# Minibinder variants against a Ligilactobacillus salivarius Mrr domain protein

The target was the restriction endonuclease type IV Mrr domain-containing protein from Ligilactobacillus salivarius.

Target sequence: MSEKDKELWQKIEKKACRSLKKSSEDETNKTKMTKNKSKVIDFDRVKDCYMINIKKNFKIDNDPRSIDAIFDTKDGRMVFVEFKNGKLSPKNVLEKLYDSVLINNDLLGISIGKLRQDGIFILVYNPGSAEELQNVVASNANESIKRMEIGRFEGYIFKKVYSFTKDQFEDWIEENGVYFPNLYKSNFSK

Starting binder: MKVLSKKQMDFRRRVVKKAEKKGMDDFERKAARTLKKAIKNKKGAKSDIRFALWMILFTDGEDEDYFEKDGLSFKNAAKLINQ

All structures and binding outcomes here were computed rather than measured.

## F27Y/E28K/D60N

In the starting binder, F27 lay against target E7, L8 and K11, E28 formed salt bridges with target K11 and K15, and D60 touched target K14. According to the prediction, F27Y/E28K/D60N made the binder far worse at holding the target. The variant could not be placed reliably. Adding a positive charge and removing acids beside target lysines probably hurt, though the mutations were not separated. The start remained the running best.

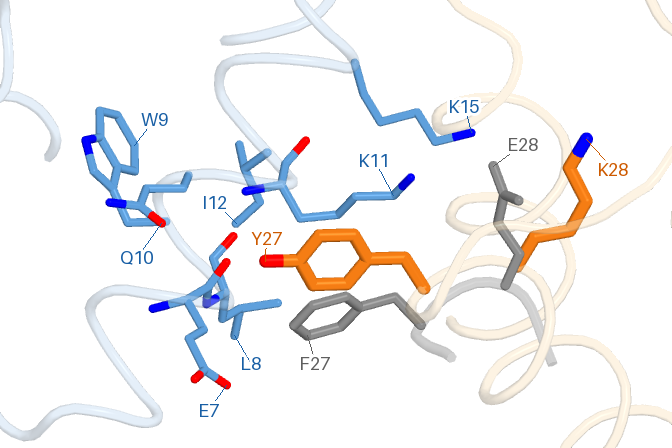
F27Y and E28K overlaid on the earlier pose near target E7, L8, K11 and K15, with old side chains gray, new ones orange and target residues blue. Here and below, any dashes link polar atoms that lie close in one sampled model; only those that persist from model to model count as bonds in the text.

## D25N

Binder D25, in a loop, formed a salt bridge with target K11. The model suggested that D25N left affinity far lower than the running best's, and it gave no dependable pose. Asparagine has nearly the shape of aspartate but is neutral, so the charge was probably what mattered. D25 stayed.

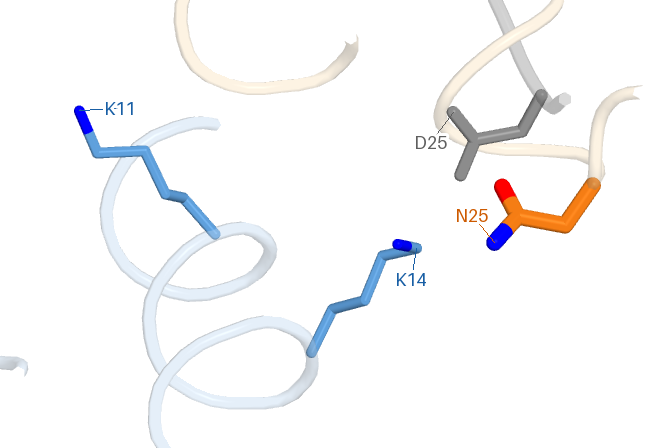
Binder D25N beside target K11 and K14.

## F51Y

F51, on binder helix 3, rested against target I52. The predicted call for F51Y was reduced binding, and the mutation was dropped. No trustworthy complex emerged to show why, but the added hydroxyl may have been costly to bury against a nonpolar side chain.

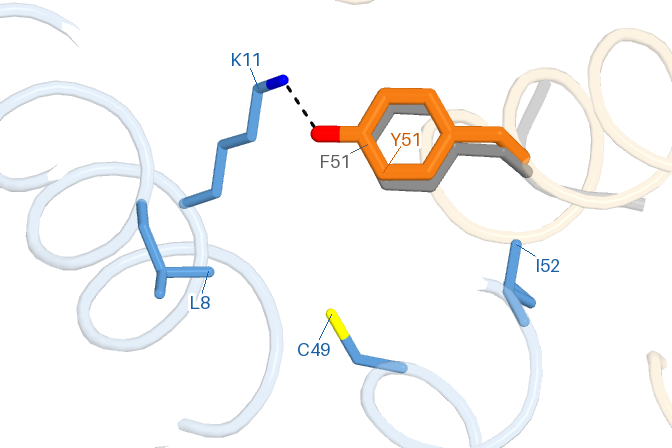
Binder F51Y among target L8, K11, C49 and I52.

## R50L

R50, also on binder helix 3, leaned on target I52. R50L was predicted to make the binder better at holding the target, and the variant became the running best. Leucine kept that contact, and binder F74 joined it. Binder D48 gained a salt bridge with target K56, while binder K75 stopped packing against target E27. Leucine probably suited the hydrophobic isoleucine better, and it removed a positive charge facing a lysine-rich surface.

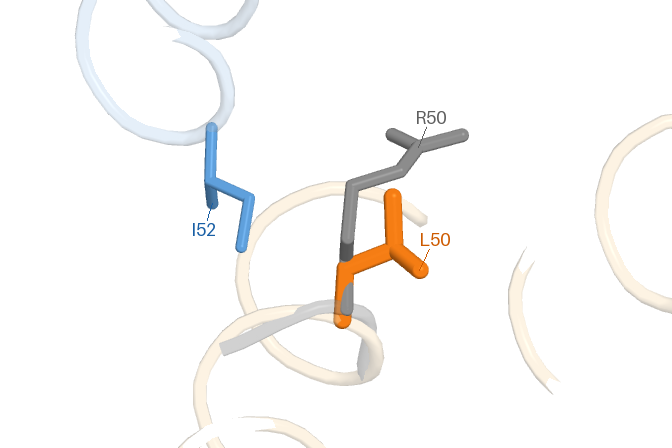
Binder R50L beside target I52.

## F27D/W54Y

Binder F27 touched target E7, L8 and K11. W54, on binder helix 3, sat among target I12, K15, D48, C49 and I52 and hydrogen-bonded to the backbone of target R45. The model suggested that F27D/W54Y left affinity far lower than before. The binding mode was uncertain, but shrinking both side chains plausibly gave up too much buried surface. The R50L design remained the running best.

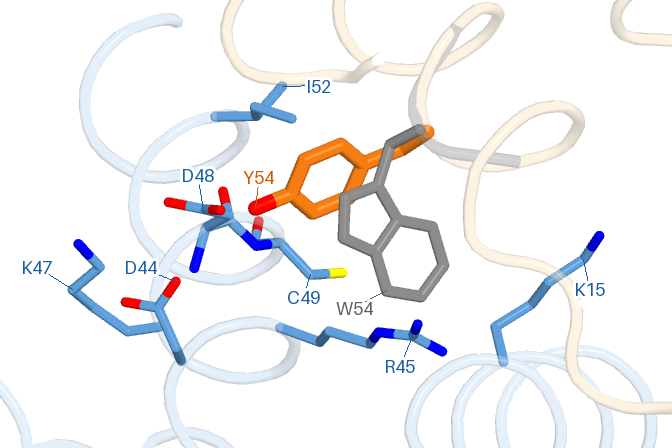
Binder W54Y overlaid on the earlier pose, with target K15, R45, D48, C49 and I52.

## E28R

E28, on binder helix 2, paired with target K11 and K15. For E28R, the prediction was sharply reduced binding, with no reliable placement on the target. Arginine presumably turned attraction to those lysines into repulsion, consistent with the earlier variant containing E28K. The glutamate was retained.

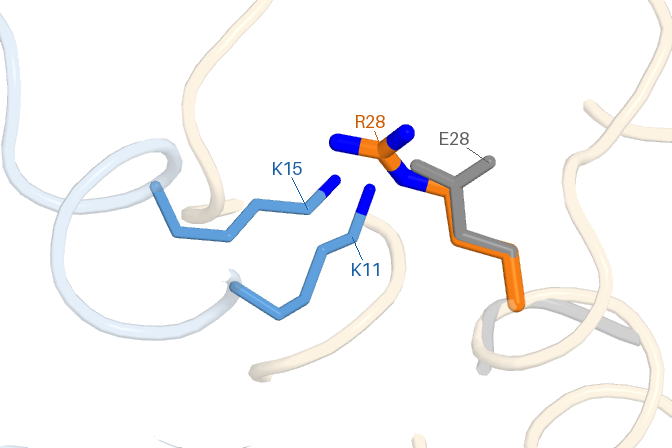
Binder E28R overlaid on the earlier pose, with target K11 and K15.

## F27D/W54Y/G61D

This variant combined F27D/W54Y with G61D. Binder F27 lay on target E7, L8 and K11, binder W54 sat between the target helices bearing I12 and I52, and the loop residue G61 only grazed target K39. According to the prediction, the combination made the binder better at holding the target, and it became the running best.

Binder D61 formed a salt bridge with target K39 and hydrogen-bonded to the side chain and backbone of target S19. Y54 kept the tryptophan's contacts, and binder F51 reached target L8 and I12. Binder D27 hardly met target K11, which also lost its salt bridges to binder D25 and E28. Only G61D distinguished this variant from F27D/W54Y, so its new polar anchor apparently outweighed the cost of that pair.

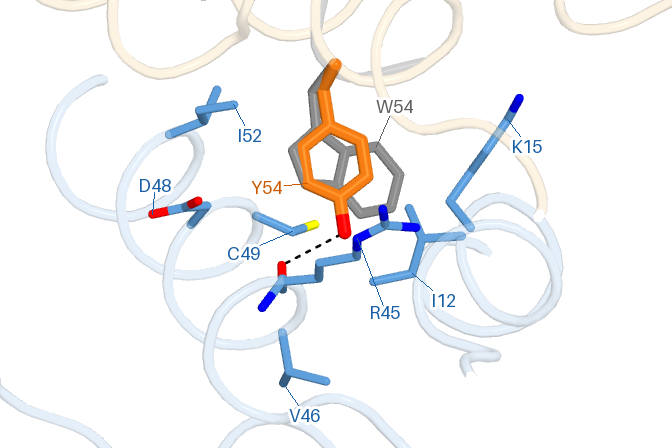
Binder W54Y among target I12, K15, R45, D48, C49 and I52.

## F51Y on the F27D/R50L/W54Y/G61D background

Binder F51 now lay against target L8 and I12. The model suggested that F51Y left affinity lower than the running best's, so phenylalanine stayed. The tyrosine only skimmed target L8, K11, C49 and I52. With the same result on both backgrounds, this largely nonpolar patch seemed a poor home for a hydroxyl.

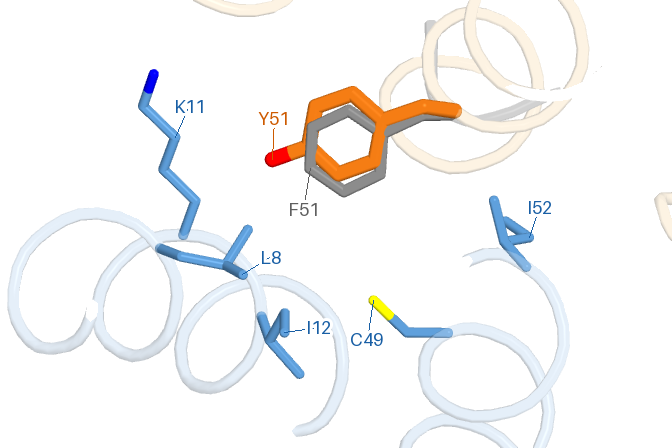
Binder F51Y with target L8, K11, I12, C49 and I52.

## Y54S/T59D

Binder Y54 was surrounded by target I12, K15, R45, D48, C49 and I52, while the loop residue T59 hydrogen-bonded through its backbone to target R45. The predicted call for Y54S/T59D was weaker binding, and neither mutation was kept. D59 preserved the backbone bond, but S54 merely brushed target C49, and binder F58 lost its backbone bond to target K15. Removing the large ring was the likelier cause, although neither mutation was tested alone.

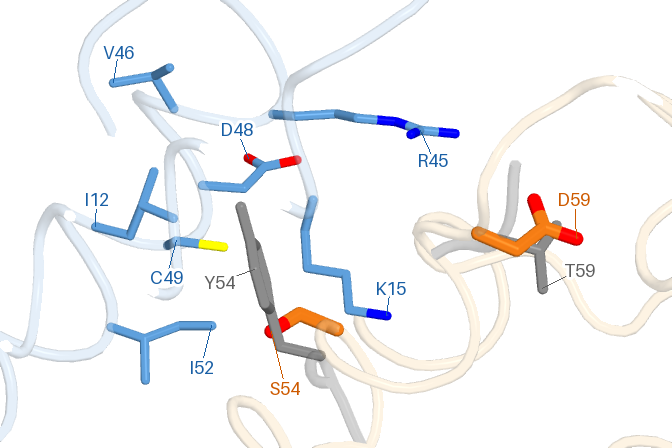
Binder Y54S and T59D near target I12, K15, R45, D48, C49 and I52.

## E64D

E64, on binder helix 4, formed salt bridges with target R18 and K22. In the prediction, E64D made the binder little better or worse at holding the target. The shorter acid kept those partners and added target R45, but sat near the like charge of target E25. These effects may have cancelled. The running best kept E64.

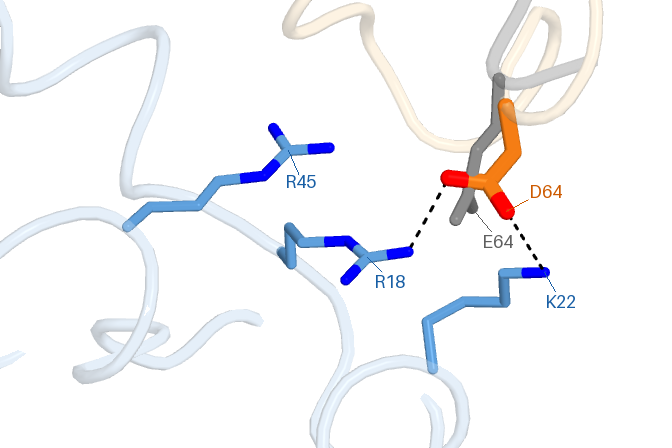
Binder E64D with target R18, K22 and R45.

## F58Y

Binder F58, in the loop after helix 3, lay against target K15 and R45, with its backbone hydrogen-bonded to that lysine. The model suggested that F58Y left affinity higher than before, and the variant became the running best. Y58 kept the backbone bond and gained packing and a hydrogen bond with target D48. Binder D27 also formed a salt bridge with target K11, though binder F51 and Y54 drew away from target I12. Unlike at binder position 51, the hydroxyl here had a polar partner, which probably explained the gain.

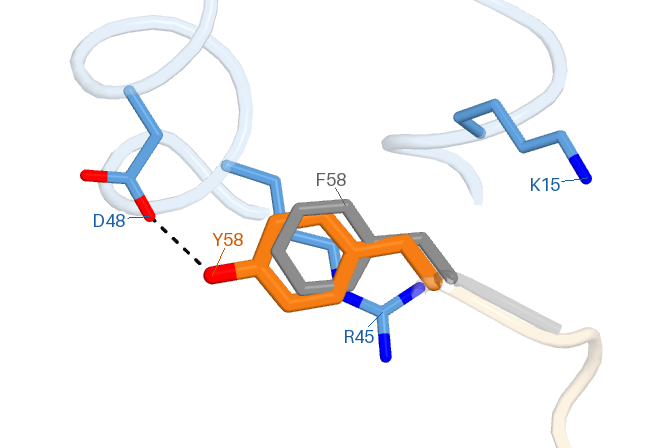
Binder F58Y with target K15, R45 and D48.

## D25F

Binder D25 was now paired with target K14. D25F was predicted to reduce binding greatly and was not carried forward. The model found no convincing arrangement for the complex. Both a neutral look-alike and an aromatic ring had fared badly here, which suggested a need for negative charge near the target's lysines.

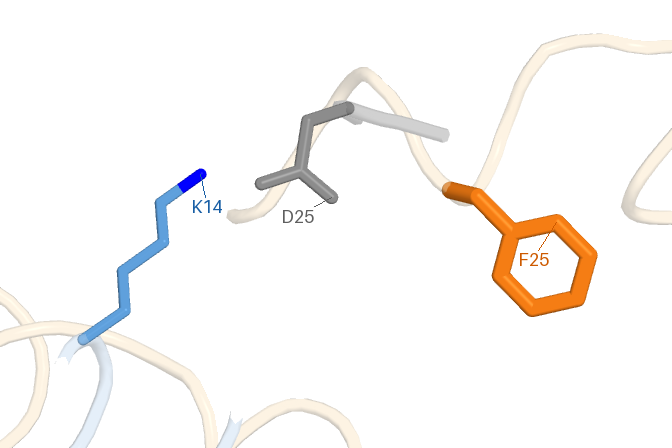
Binder D25F overlaid on the earlier pose, beside target K14.

## E64F

Binder E64 bridged target R18 and K22 and also packed against the latter. According to the prediction, E64F made the binder far worse at holding the target, so the running best stood. The new contacts could not be assigned with confidence. Since aspartate had been tolerated, the position probably depended more on charge than on exact length.

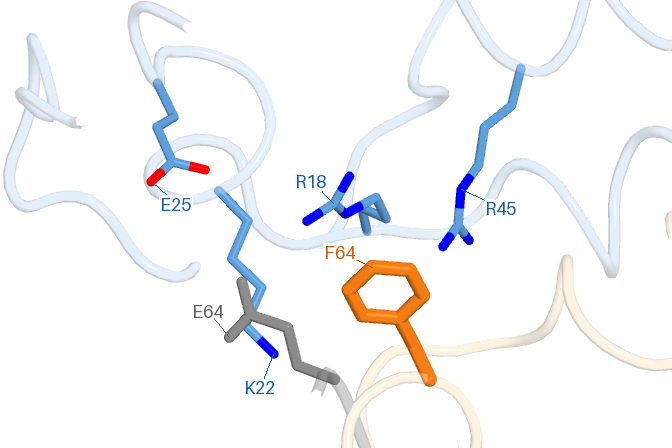
Binder E64F near target R18, K22, E25 and R45.

## R12L/Y54W

R12, on binder helix 1, had no lasting contact with the target, whereas binder Y54 touched target K15, R45, D48, C49 and I52. The model suggested that R12L/Y54W raised affinity, and the variant became the running best.

The restored tryptophan kept the hydrogen bond to the backbone of target R45 and reached target K11 and I12. Binder D27 switched its salt bridge from target K11 to K14, and binder D61 lost one with target R18. L12 stayed out of the interface. Fuller packing by the larger ring was a plausible cause, but an effect of R12L on the binder's own fold could not be excluded.

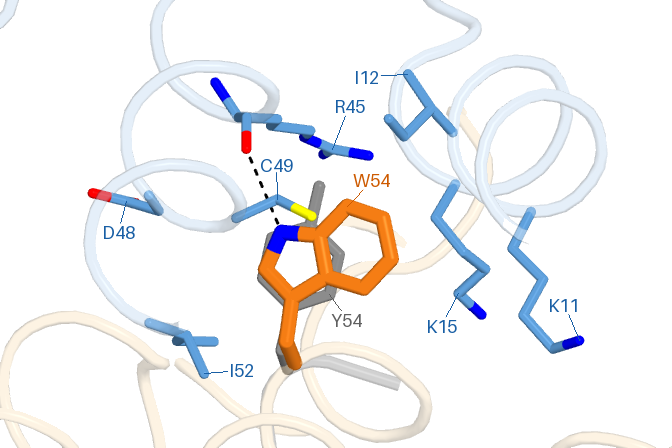
Binder Y54W among target K11, I12, K15, R45, D48, C49 and I52.

## F51D/Y58Q/D61L

Binder F51 rested on target L8 and K11, Y58 hydrogen-bonded to target D48, and D61 engaged target R18, S19, K22 and K39. The predicted call for F51D/Y58Q/D61L was much weaker binding, and the variant was set aside. D51 gained a salt bridge with target K11 and Q58 a hydrogen bond to target R45, but L61 made no consistent contact. The new bonds apparently could not replace the aromatic packing and the loop's polar anchor, though each mutation's share was unknown.

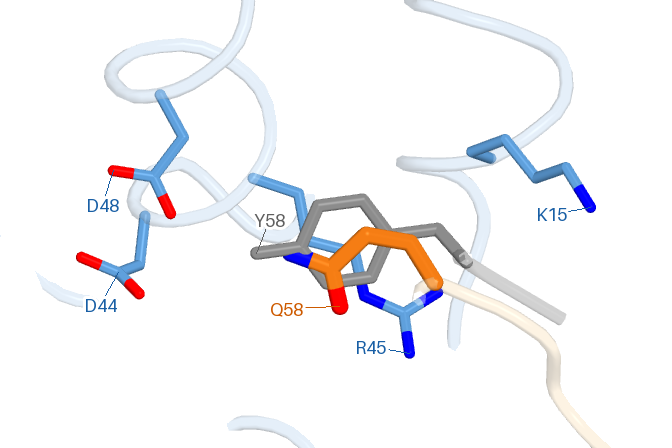
Binder Y58Q with target K15, D44, R45 and D48.

## K75A

K75, on binder helix 5, formed salt bridges with target D44 and D48 while lying close to target K47. According to the prediction, K75A left the binder about as good at holding the target, and it was not adopted. Alanine made no persistent contact. Relief from repulsion may have offset the lost attraction, or these salt bridges may have contributed little.

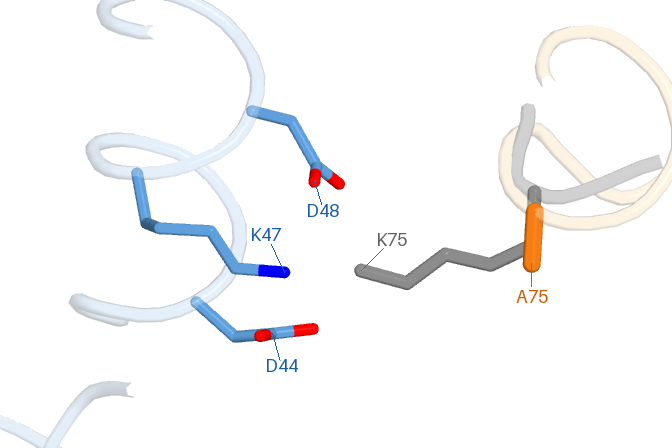
Binder K75A near target D44, K47 and D48.

## The final design and what the predictions favored

The overall best carried R12L/F27D/R50L/F58Y/G61D and was predicted to bind far better than the start, with a confidently modelled interface.

Final binder: MKVLSKKQMDFLRRVVKKAEKKGMDDDERKAARTLKKAIKNKKGAKSDILFALWMILYTDDEDEDYFEKDGLSFKNAAKLINQ

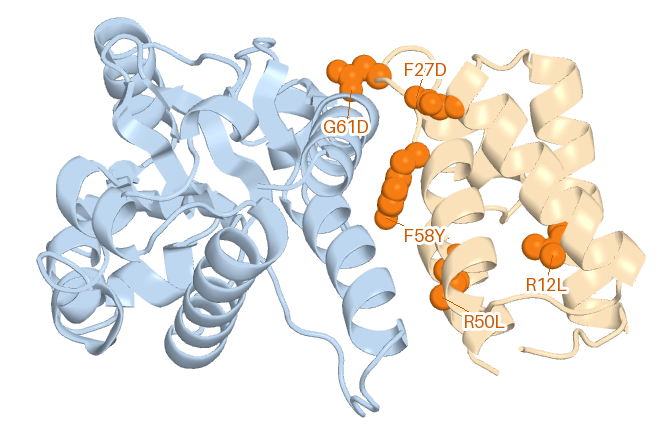
The whole final complex, with the target pale blue, the binder pale orange and side chains that differ from the start as orange spheres.

The predictions favored a hydrophobic center on binder helix 3: leucine at 50 against target I52, phenylalanine at 51 against target L8 and K11, and a large aromatic at 54 between the target's helices, which was tryptophan in the best design. Beside this center, they favored tyrosine at binder position 58 to hydrogen-bond with target D48.

Around it, they favored acids facing the target's basic residues: binder D25 near target K11 and K14, E28 at target K15, D61 at target S19 and K39, and either acid at 64 for target R18 and K22. Binder L12 and D27 were never tested alone, and K75 appeared dispensable. The changes to avoid, by these predictions, were removing the charge at binder position 25 or 64, reversing it at 28, adding a hydroxyl at 51 and, probably, putting a small side chain at 54.